Designing an antibody Fv against a BrnT family toxin

The target is a BrnT family toxin from an unclassified Massilia.

Target sequence (residues cited without a prefix): MLLWDENKRRQNLLSHGVDFALLEQSFGLPMQTEEDKTYAYGEQRLRSICWYYDRAVVVVWTPAGDDARIISSWKANHCETRKYLEEFSFPRSG

Starting Fv (H: for heavy, L: for light, each chain numbered sequentially): VH: QVQLKESGPGLVAPSQSLSITCTVSGFSLSNYGVNWVRQPPGKGLEWLGMIWNRYLISYNSALKSRLSISKDNSKSQVFLKMNSLHTDDTARYYCARQYSFLSDYWGQGTTLTVSS VL: DIQMTQSPASLSASVGETVTITCRASGNIKNKVAWYQQKQGKSPQLLVYYASHLEDGVPSRFSGSGSGTQYSLKINSLQPEDFGSYYCQHHESFPITFGGGTKLEIK

Here is the predicted structure of the unmutated complex.
């Protein structure tokens, strides 16, 4: 289940065009995840590239028990989008 | 007191599957992840993968087609499964409590031997 | 994947000496590196995290340093209990990887 601060959700939608309430679908699709590089010891934040409608987005989030707390999200840049599509957009051999 | 203990089959034939259980105490699996690490005899440490919750599971790239990690928070247990075993999977297998991707408390490990 | 190249693979030293073990990452890991000690027949133990922070209970003769792709563990005034194997590990991205290890032996 995704969790968020409602004021942050509204501000993120205004600022970045990404609605936290719609990210549940993105978390059901393939994700590229790394530790977010901007935080001190004791804070565990994750930075994921996810698919959101017709584009890749970056989602910053943290584990919260069995849930995910969304912190911020914005449109992925060209390099990030290409990296995502290269990993998850290819034929599979039988 | 934080404790982790691995329990596994000890000896398994090649091509079979491995199942190891990590039982934890002194902390909640809701608040910490678990890393799996193995060490072949006389060799170094190899990270196998980790689980925090269903949104955060990750595997060693070379092994991920054969690995599965799951957990049961109510039983304080984490499970490592590995298919299609080879003799070079012979190693000591550890689980460790993960916090900020660091392994701060380790189990004593359990030895797996893969042999005919 | 980011690879950790650890050197030396083995090292002989006497009690009281100072030694340095190094790790080189194949990409910038932004100080997201830990050092572990494994004594003979024991499980690994966390010594240093985020390049330079000592885990609780680790003696001050241990120190970590570095930035970017180059990191070091220094052990001043070696004690008998310091002999064993040492591993670096990054956590900048998945997969997490360990260095190949350094075996520190009594000279």
């Amino acid at each position: 289940m995704l969790l968020w601060d409602e004021n942050k959700r509204r501000q993120n939608l205004l600022s970045h065009g990404v609605d936290f309430a719609l990210l549940e679908q993105s978390f059901g699709l393939p994700m590229q995840t790394e530790e977010d590089k901007t935080y001190a010891y004791g804070e565990q934040r994750l930075r994921s590239i996810c698919w959101y409608y017709d584009r890749a987005v970056v989602v910053v989030w943290t584990p919260a028990g069995d849930d995910a707390r969304i912190i911020s999200s914005w449109k992925a840049n060209h390099c990030e989008t290409r990296k995502y599509l290269e990993e998850f957009s290819f034929p599979r051999s039988g | 007191q934080v404790q982790l203990k691995e329990s596994g089959p000890g000896l398994v034939a090649p091509s079979q599957s491995l199942s190891i259980t990590c039982t934890v105490s002194g902390f909640s699996l809701s608040n910490y992840g678990v890393n799996w690490v193995r060490q072949p005899p006389g060799k170094g440490l190899e990270w196998l993968g980790m689980i925090w919750n269903r949104y955060l599971i990750s595997y060693n790239s070379a092994l991920k087609s054969r690995l599965s990690i799951s957990k049961d928070n109510s039983k304080s247990q984490v499970f490592l499964k590995m298919n299609s075993l080879h003799t070079d999977d012979t190693a000591r297998y550890y689980c460790a409590r993960q916090y900020s991707f660091l392994s701060d408390y380790w189990g004593q490990g359990t030895t797996l031997t893969v042999s005919s | 994947d980011i690879q950790m190249t650890q050197s030396p693979a083995s090292l002989s030293a006497s009690v009281g000496e100072t030694v340095t073990i190094t790790c080189r990452a194949s990409g910038n890991i932004k100080n997201k590196v830990a050092w572990y000690q494994q004594k003979q027949g024991k499980s690994p133990q966390l010594l240093v995290y985020y390049a330079s922070h000592l885990e609780d209970g680790v003696p001050s003769r241990f120190s970590g340093s570095g930035s970017g792709t180059q990191y070091s563990l220094k052990i001043n005034s070696l004690q008998p209990e310091d002999f064993g194997s040492y591993y670096c590990q990054h956590h900048e991205s998945f997969p997490i990887t360990f260095g190949g290890g350094t075996k520190l032996e009594i000279k």

All structures and binding effects described here come from computer prediction, not laboratory measurement.

Problem. What follows from the replacement L:K30N in CDR-L1 of the starting design?

Solution. It is predicted to be harmless, with no real gain. Neither lysine nor asparagine keeps a steady contact with the target, so the lost charge probably matters little. Elsewhere, H:F101 stops touching Q44. The starting design remains the current lead.

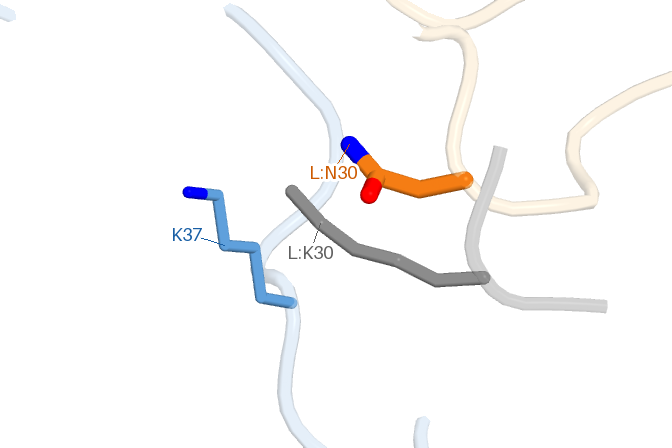
L:K30N near target K37, with the old side chain in gray, the new one in orange and target residues in blue. Only one of the repeated predictions is pictured each time, with dashes for its possible hydrogen bonds; the discussion ignores those that don't recur across predictions.

Problem. What does the charge reversal L:E92K in CDR-L3 do?

Solution. The replacement is predicted to be helpful. The glutamate sat close to the target's E34, like charge against like, whereas lysine forms a salt bridge with it. Turning repulsion into attraction is the likely reason for the gain. H:S100 also gains a hydrogen bond to E35, H:Y55 reaches L2, and H:F101 trades Q44 for E34, while H:Y99 loosens from G42. This design becomes the current lead.

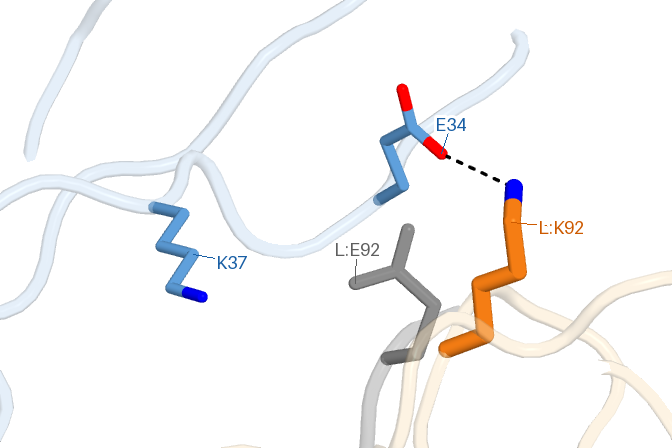
L:E92K with target E34 and K37.

Problem. How does the current lead fare with H:Y55W in CDR-H2, plus L:H91K and L:K92R in CDR-L3?

Solution. Together they are predicted to be harmful. Arginine keeps the salt bridge to E34, and L:K91 adds one to E35, although L:Y50 loses its hydrogen bond there. Tryptophan still lies against F27, W61, D67 and A68, but gives up the tyrosine's contact with L2 and its hydrogen bonds to E24 and the M1 backbone. Those losses may outweigh the new bridge, though no replacement is tested alone. None is kept.

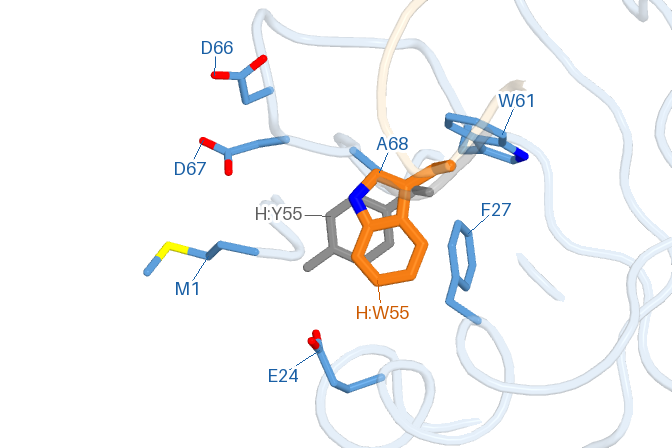
H:Y55W among target M1, E24, F27, W61, D67 and A68.

Problem. What happens when H:W52Y and H:Y55M in CDR-H2 are combined with H:F101T in CDR-H3?

Solution. This design is predicted to be very harmful to binding and is dropped. It yields no reliable bound structure, so its contacts cannot be read. Previously H:W52 rested on P63, H:Y55 on the patch around F27 and W61, and H:F101 on E34, E35 and L46. Shrinking all these aromatic side chains plausibly removes too much packing, but the blame cannot be divided.

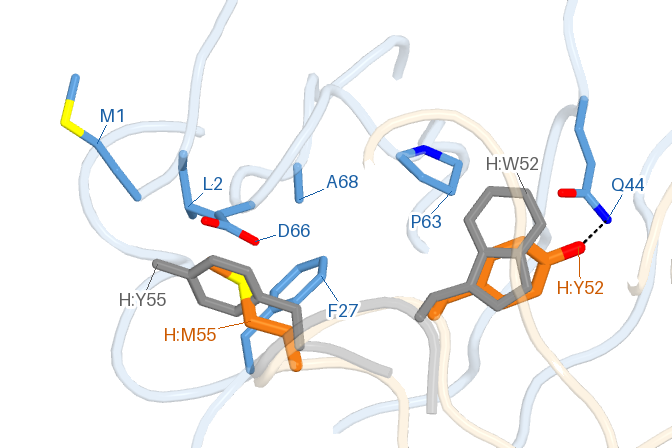
H:Y55M and H:W52Y with target M1, F27, Q44, P63 and A68.

Problem. What is the effect of H:Y55Q alone?

Solution. The replacement is predicted to be very harmful, and the model can no longer place the antibody with confidence. Glutamine can form hydrogen bonds, but lacks a broad ring to lay against F27, W61 and A68. Since nothing else changed, the result points to this tyrosine as an anchor, and it stays.

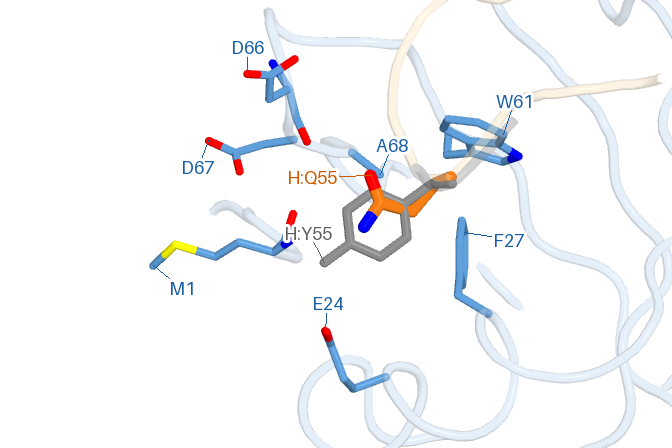
H:Y55Q with target M1, E24, F27, W61 and A68.

Problem. What comes of exchanging an aromatic side chain for an aliphatic one with H:F101L?

Solution. Here the exchange is predicted to be harmless. Phenylalanine packed against E34, E35 and L46, while leucine only grazes E35 and Q44. The thinner contact brings no evident penalty in this design, which the contacts alone do not explain. The current lead keeps phenylalanine.

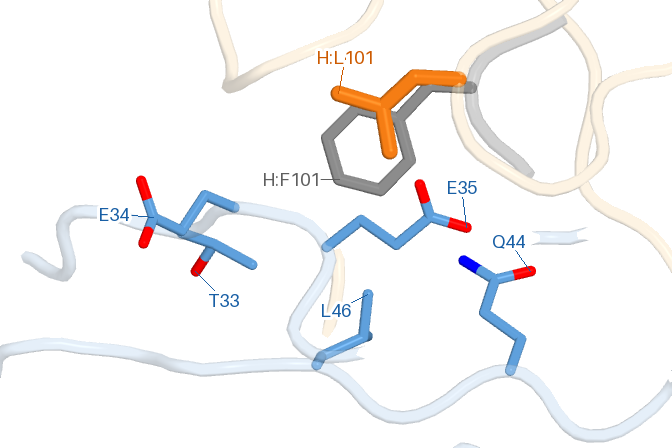
H:F101L with target E34, E35, Q44 and L46.

Problem. What do H:L56V in CDR-H2, H:F101Y in CDR-H3 and L:S93P in CDR-L3 do together?

Solution. The set is predicted to be very harmful, leaving no trustworthy model of the complex. In the current lead, H:L56 touches L46 and W61, H:F101 also meets L46, and L:S93 lies against E34. Valine shortens the reach, tyrosine adds a hydroxyl to accommodate, and proline constrains the backbone. Any of these could be responsible, and all are discarded.

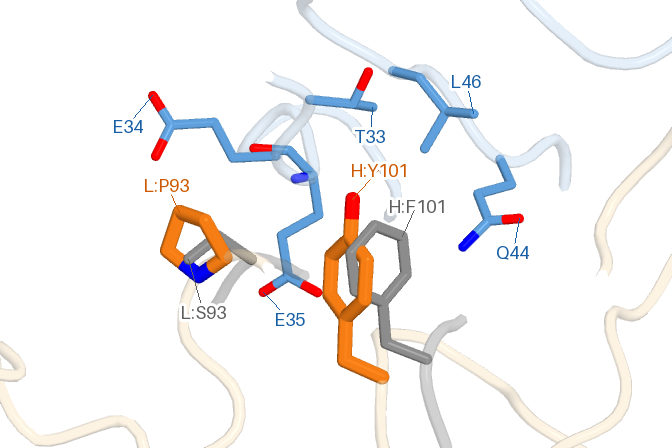
H:F101Y and L:S93P with target T33, E34, E35, Q44 and L46.

Problem. How does H:S100N in CDR-H3 affect the design?

Solution. The predicted effect is neutral. Serine's hydrogen bond to E35 gives way to faint contact between asparagine and E35 and Q44, suggesting that the bond contributes little. The current lead is unchanged.

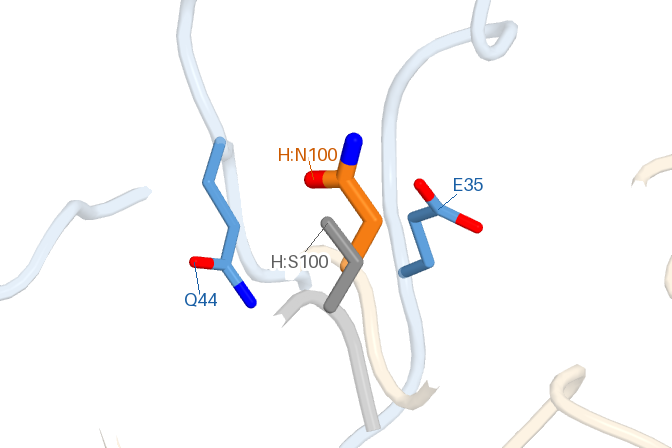
H:S100N beside target E35 and Q44.

Problem. What does the larger ring of L:Y50W in CDR-L2 do?

Solution. It is predicted to be harmless, but brings no advantage. Tyrosine donated a hydrogen bond to E35, which tryptophan merely brushes. This bond, too, seems dispensable on its own. Tyrosine is retained.

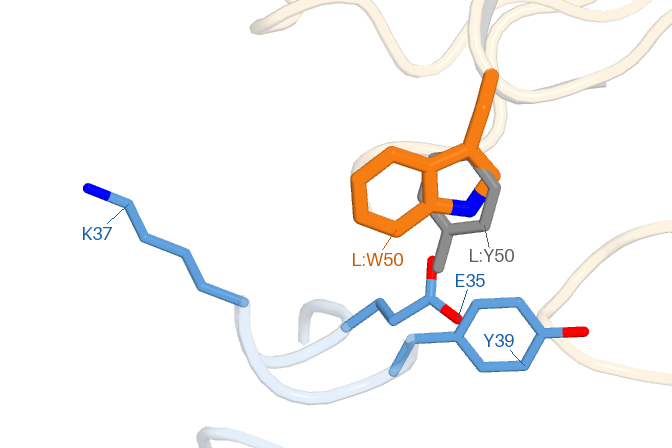
L:Y50W with target E35, K37 and Y39.

Problem. What results from H:S30T in CDR-H1, H:W52M in CDR-H2 and H:S100R in CDR-H3?

Solution. The combination is predicted to be helpful, and all of it enters the current lead. Threonine, like serine, hardly reaches G65, and methionine takes over tryptophan's packing on P63. Where H:S100 offered a hydrogen bond to E35, arginine forms a salt bridge, bonds to the backbones of A40 and G42, and lies against Q44. Its long, positive side chain suits an acid flanked by backbone carbonyls, making it the likeliest contributor, though it is not tested alone. Meanwhile, H:L56 shifts from W61 to T33.

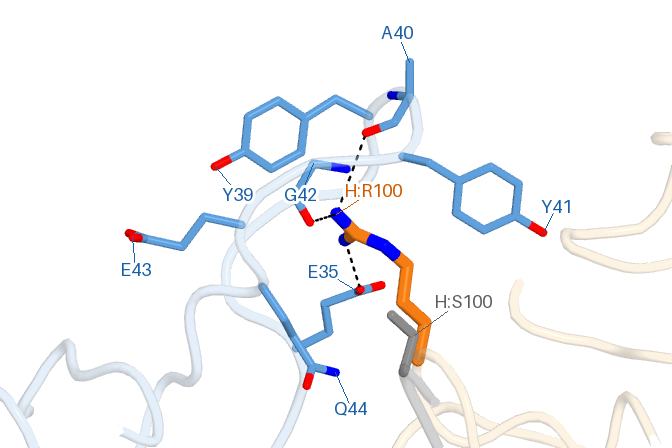
H:S100R with target E35, A40, G42 and Q44.

Problem. How do the neighboring CDR-H2 replacements H:R54H and H:Y55F fare?

Solution. The pair is predicted to be very harmful, and no dependable binding arrangement emerges. Arginine had bonded to the D66 backbone, and tyrosine to the M1 backbone. Phenylalanine keeps the ring but lacks the hydroxyl, while histidine is shorter than arginine and mostly uncharged beside the acidic D66 and D67. Either loss could matter. Neither replacement is carried forward.

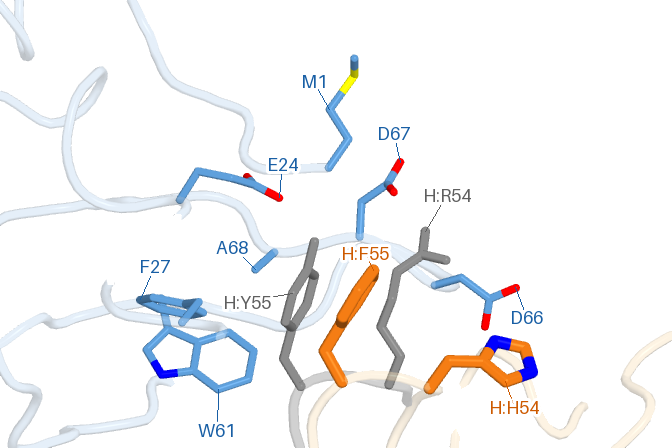
H:Y55F and H:R54H laid onto the earlier design's pose, with target M1, F27, W61, D66 and D67.

Problem. What does shortening a CDR-L1 side chain with L:K32S do?

Solution. Predicted binding is essentially unchanged. Lysine reached the E35 backbone with a hydrogen bond, whereas serine makes no lasting contact. That bond appears to be a minor support. The current lead keeps lysine.

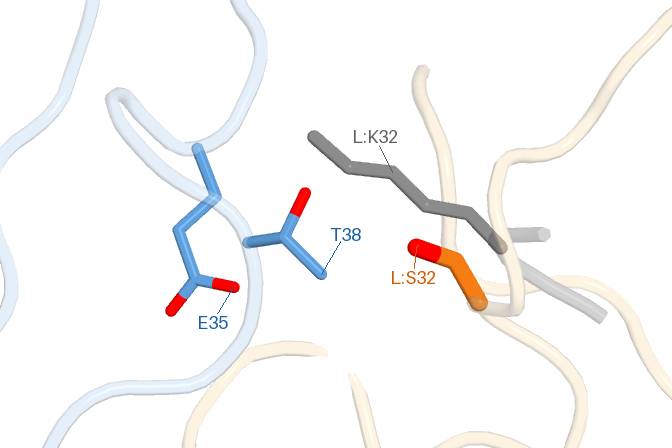
L:K32S near target E35 and T38.

Problem. What follows from H:Y55V in CDR-H2 together with H:Y99L in CDR-H3?

Solution. These replacements are predicted to be very harmful and are set aside. Valine still touches F27 and W61, but loses L2, D67, A68 and the hydrogen bond to M1. Nearby, H:N53 loses its bond to the G65 backbone. H:Y99 had only skimmed G42, and leucine has no stable contact. The damage probably comes mainly from H:Y55V, in keeping with the glutamine result, though H:Y99L may contribute.

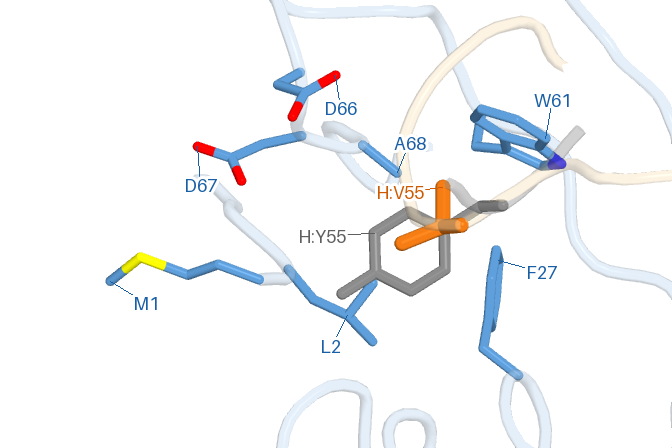
H:Y55V with target M1, L2, F27, W61, D67 and A68.

Problem. What is the effect of adding acids with H:S58E in CDR-H2 and L:K30D in CDR-L1?

Solution. The pair is predicted to be helpful and joins the current lead. Neither position has a steady target contact before or after, and the only gain is L:F94 packing on T33. An indirect effect on loop shape or overall charge is possible, but the contacts do not explain the result or single out either replacement.

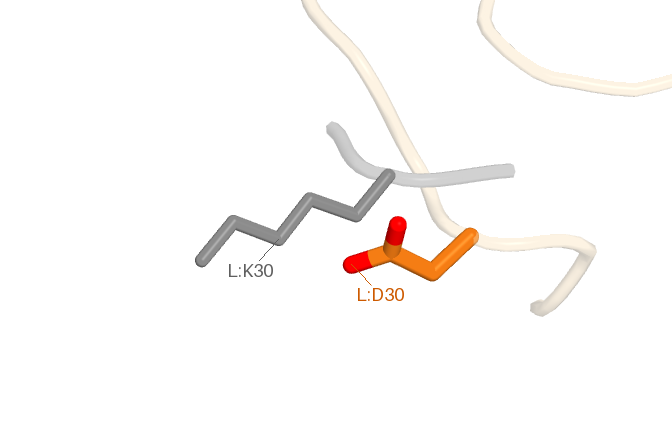
L:K30D, with no target residue close enough to be drawn.

Problem. What does H:F101L do in the current lead as it now stands?

Solution. This time it is predicted to be very harmful, so phenylalanine stays. Leucine retains contact with E35 but loses L46. H:L56 picks up L46 and W61, and L:Y50 loses its bond to E35. Leucine also lost L46 when it was tolerated earlier, so that alone cannot explain the difference. The intervening replacements, perhaps the adjacent H:R100, may have made the ring more important.

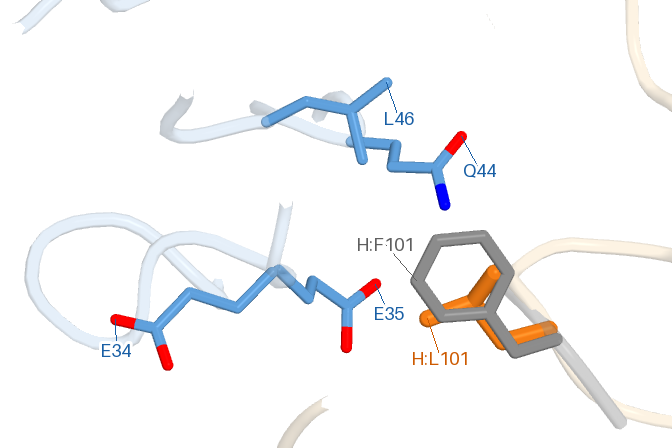
H:F101L with target E34, E35, Q44 and L46.

The best design overall carries H:S30T, H:W52M, H:S58E, H:S100R, L:K30D and L:E92K. It is predicted to bind far better than the start, with a confidently modelled interface.

Final sequence: VH: QVQLKESGPGLVAPSQSLSITCTVSGFSLTNYGVNWVRQPPGKGLEWLGMIMNRYLIEYNSALKSRLSISKDNSKSQVFLKMNSLHTDDTARYYCARQYRFLSDYWGQGTTLTVSS VL: DIQMTQSPASLSASVGETVTITCRASGNIDNKVAWYQQKQGKSPQLLVYYASHLEDGVPSRFSGSGSGTQYSLKINSLQPEDFGSYYCQHHKSFPITFGGGTKLEIK

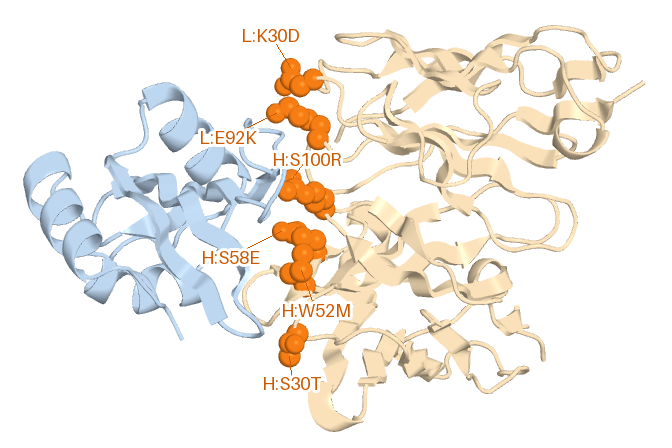
The whole final complex, with the target in pale blue, the binder in pale orange and side chains that differ from the start as orange spheres.

Against this target, the predictions favor tyrosine at H:55, with its ring on the F27, W61 and A68 patch and hydrogen bonds to E24 and the M1 backbone. Every design that replaced it fared worse. They also favor positive side chains facing the acids, with L:K92 at E34 and, on less direct evidence, H:R100 at E35 and the A40 and G42 backbones.

In the final model, H:N53 and H:R54 hold the loop from G65 to D67, helped at D66 by the framework residues H:K71 and H:N73. Nonpolar packing comes from H:M52 on P63, H:L56 and L:F94 on T33, and H:F101 on L46 and E35. The hydrogen bonds from L:K32 and L:Y50 appear individually expendable.

The predictions argue against an acid facing E34, a small or ringless side chain at H:55, and leucine at H:101 in the final design, even though an earlier design tolerated it.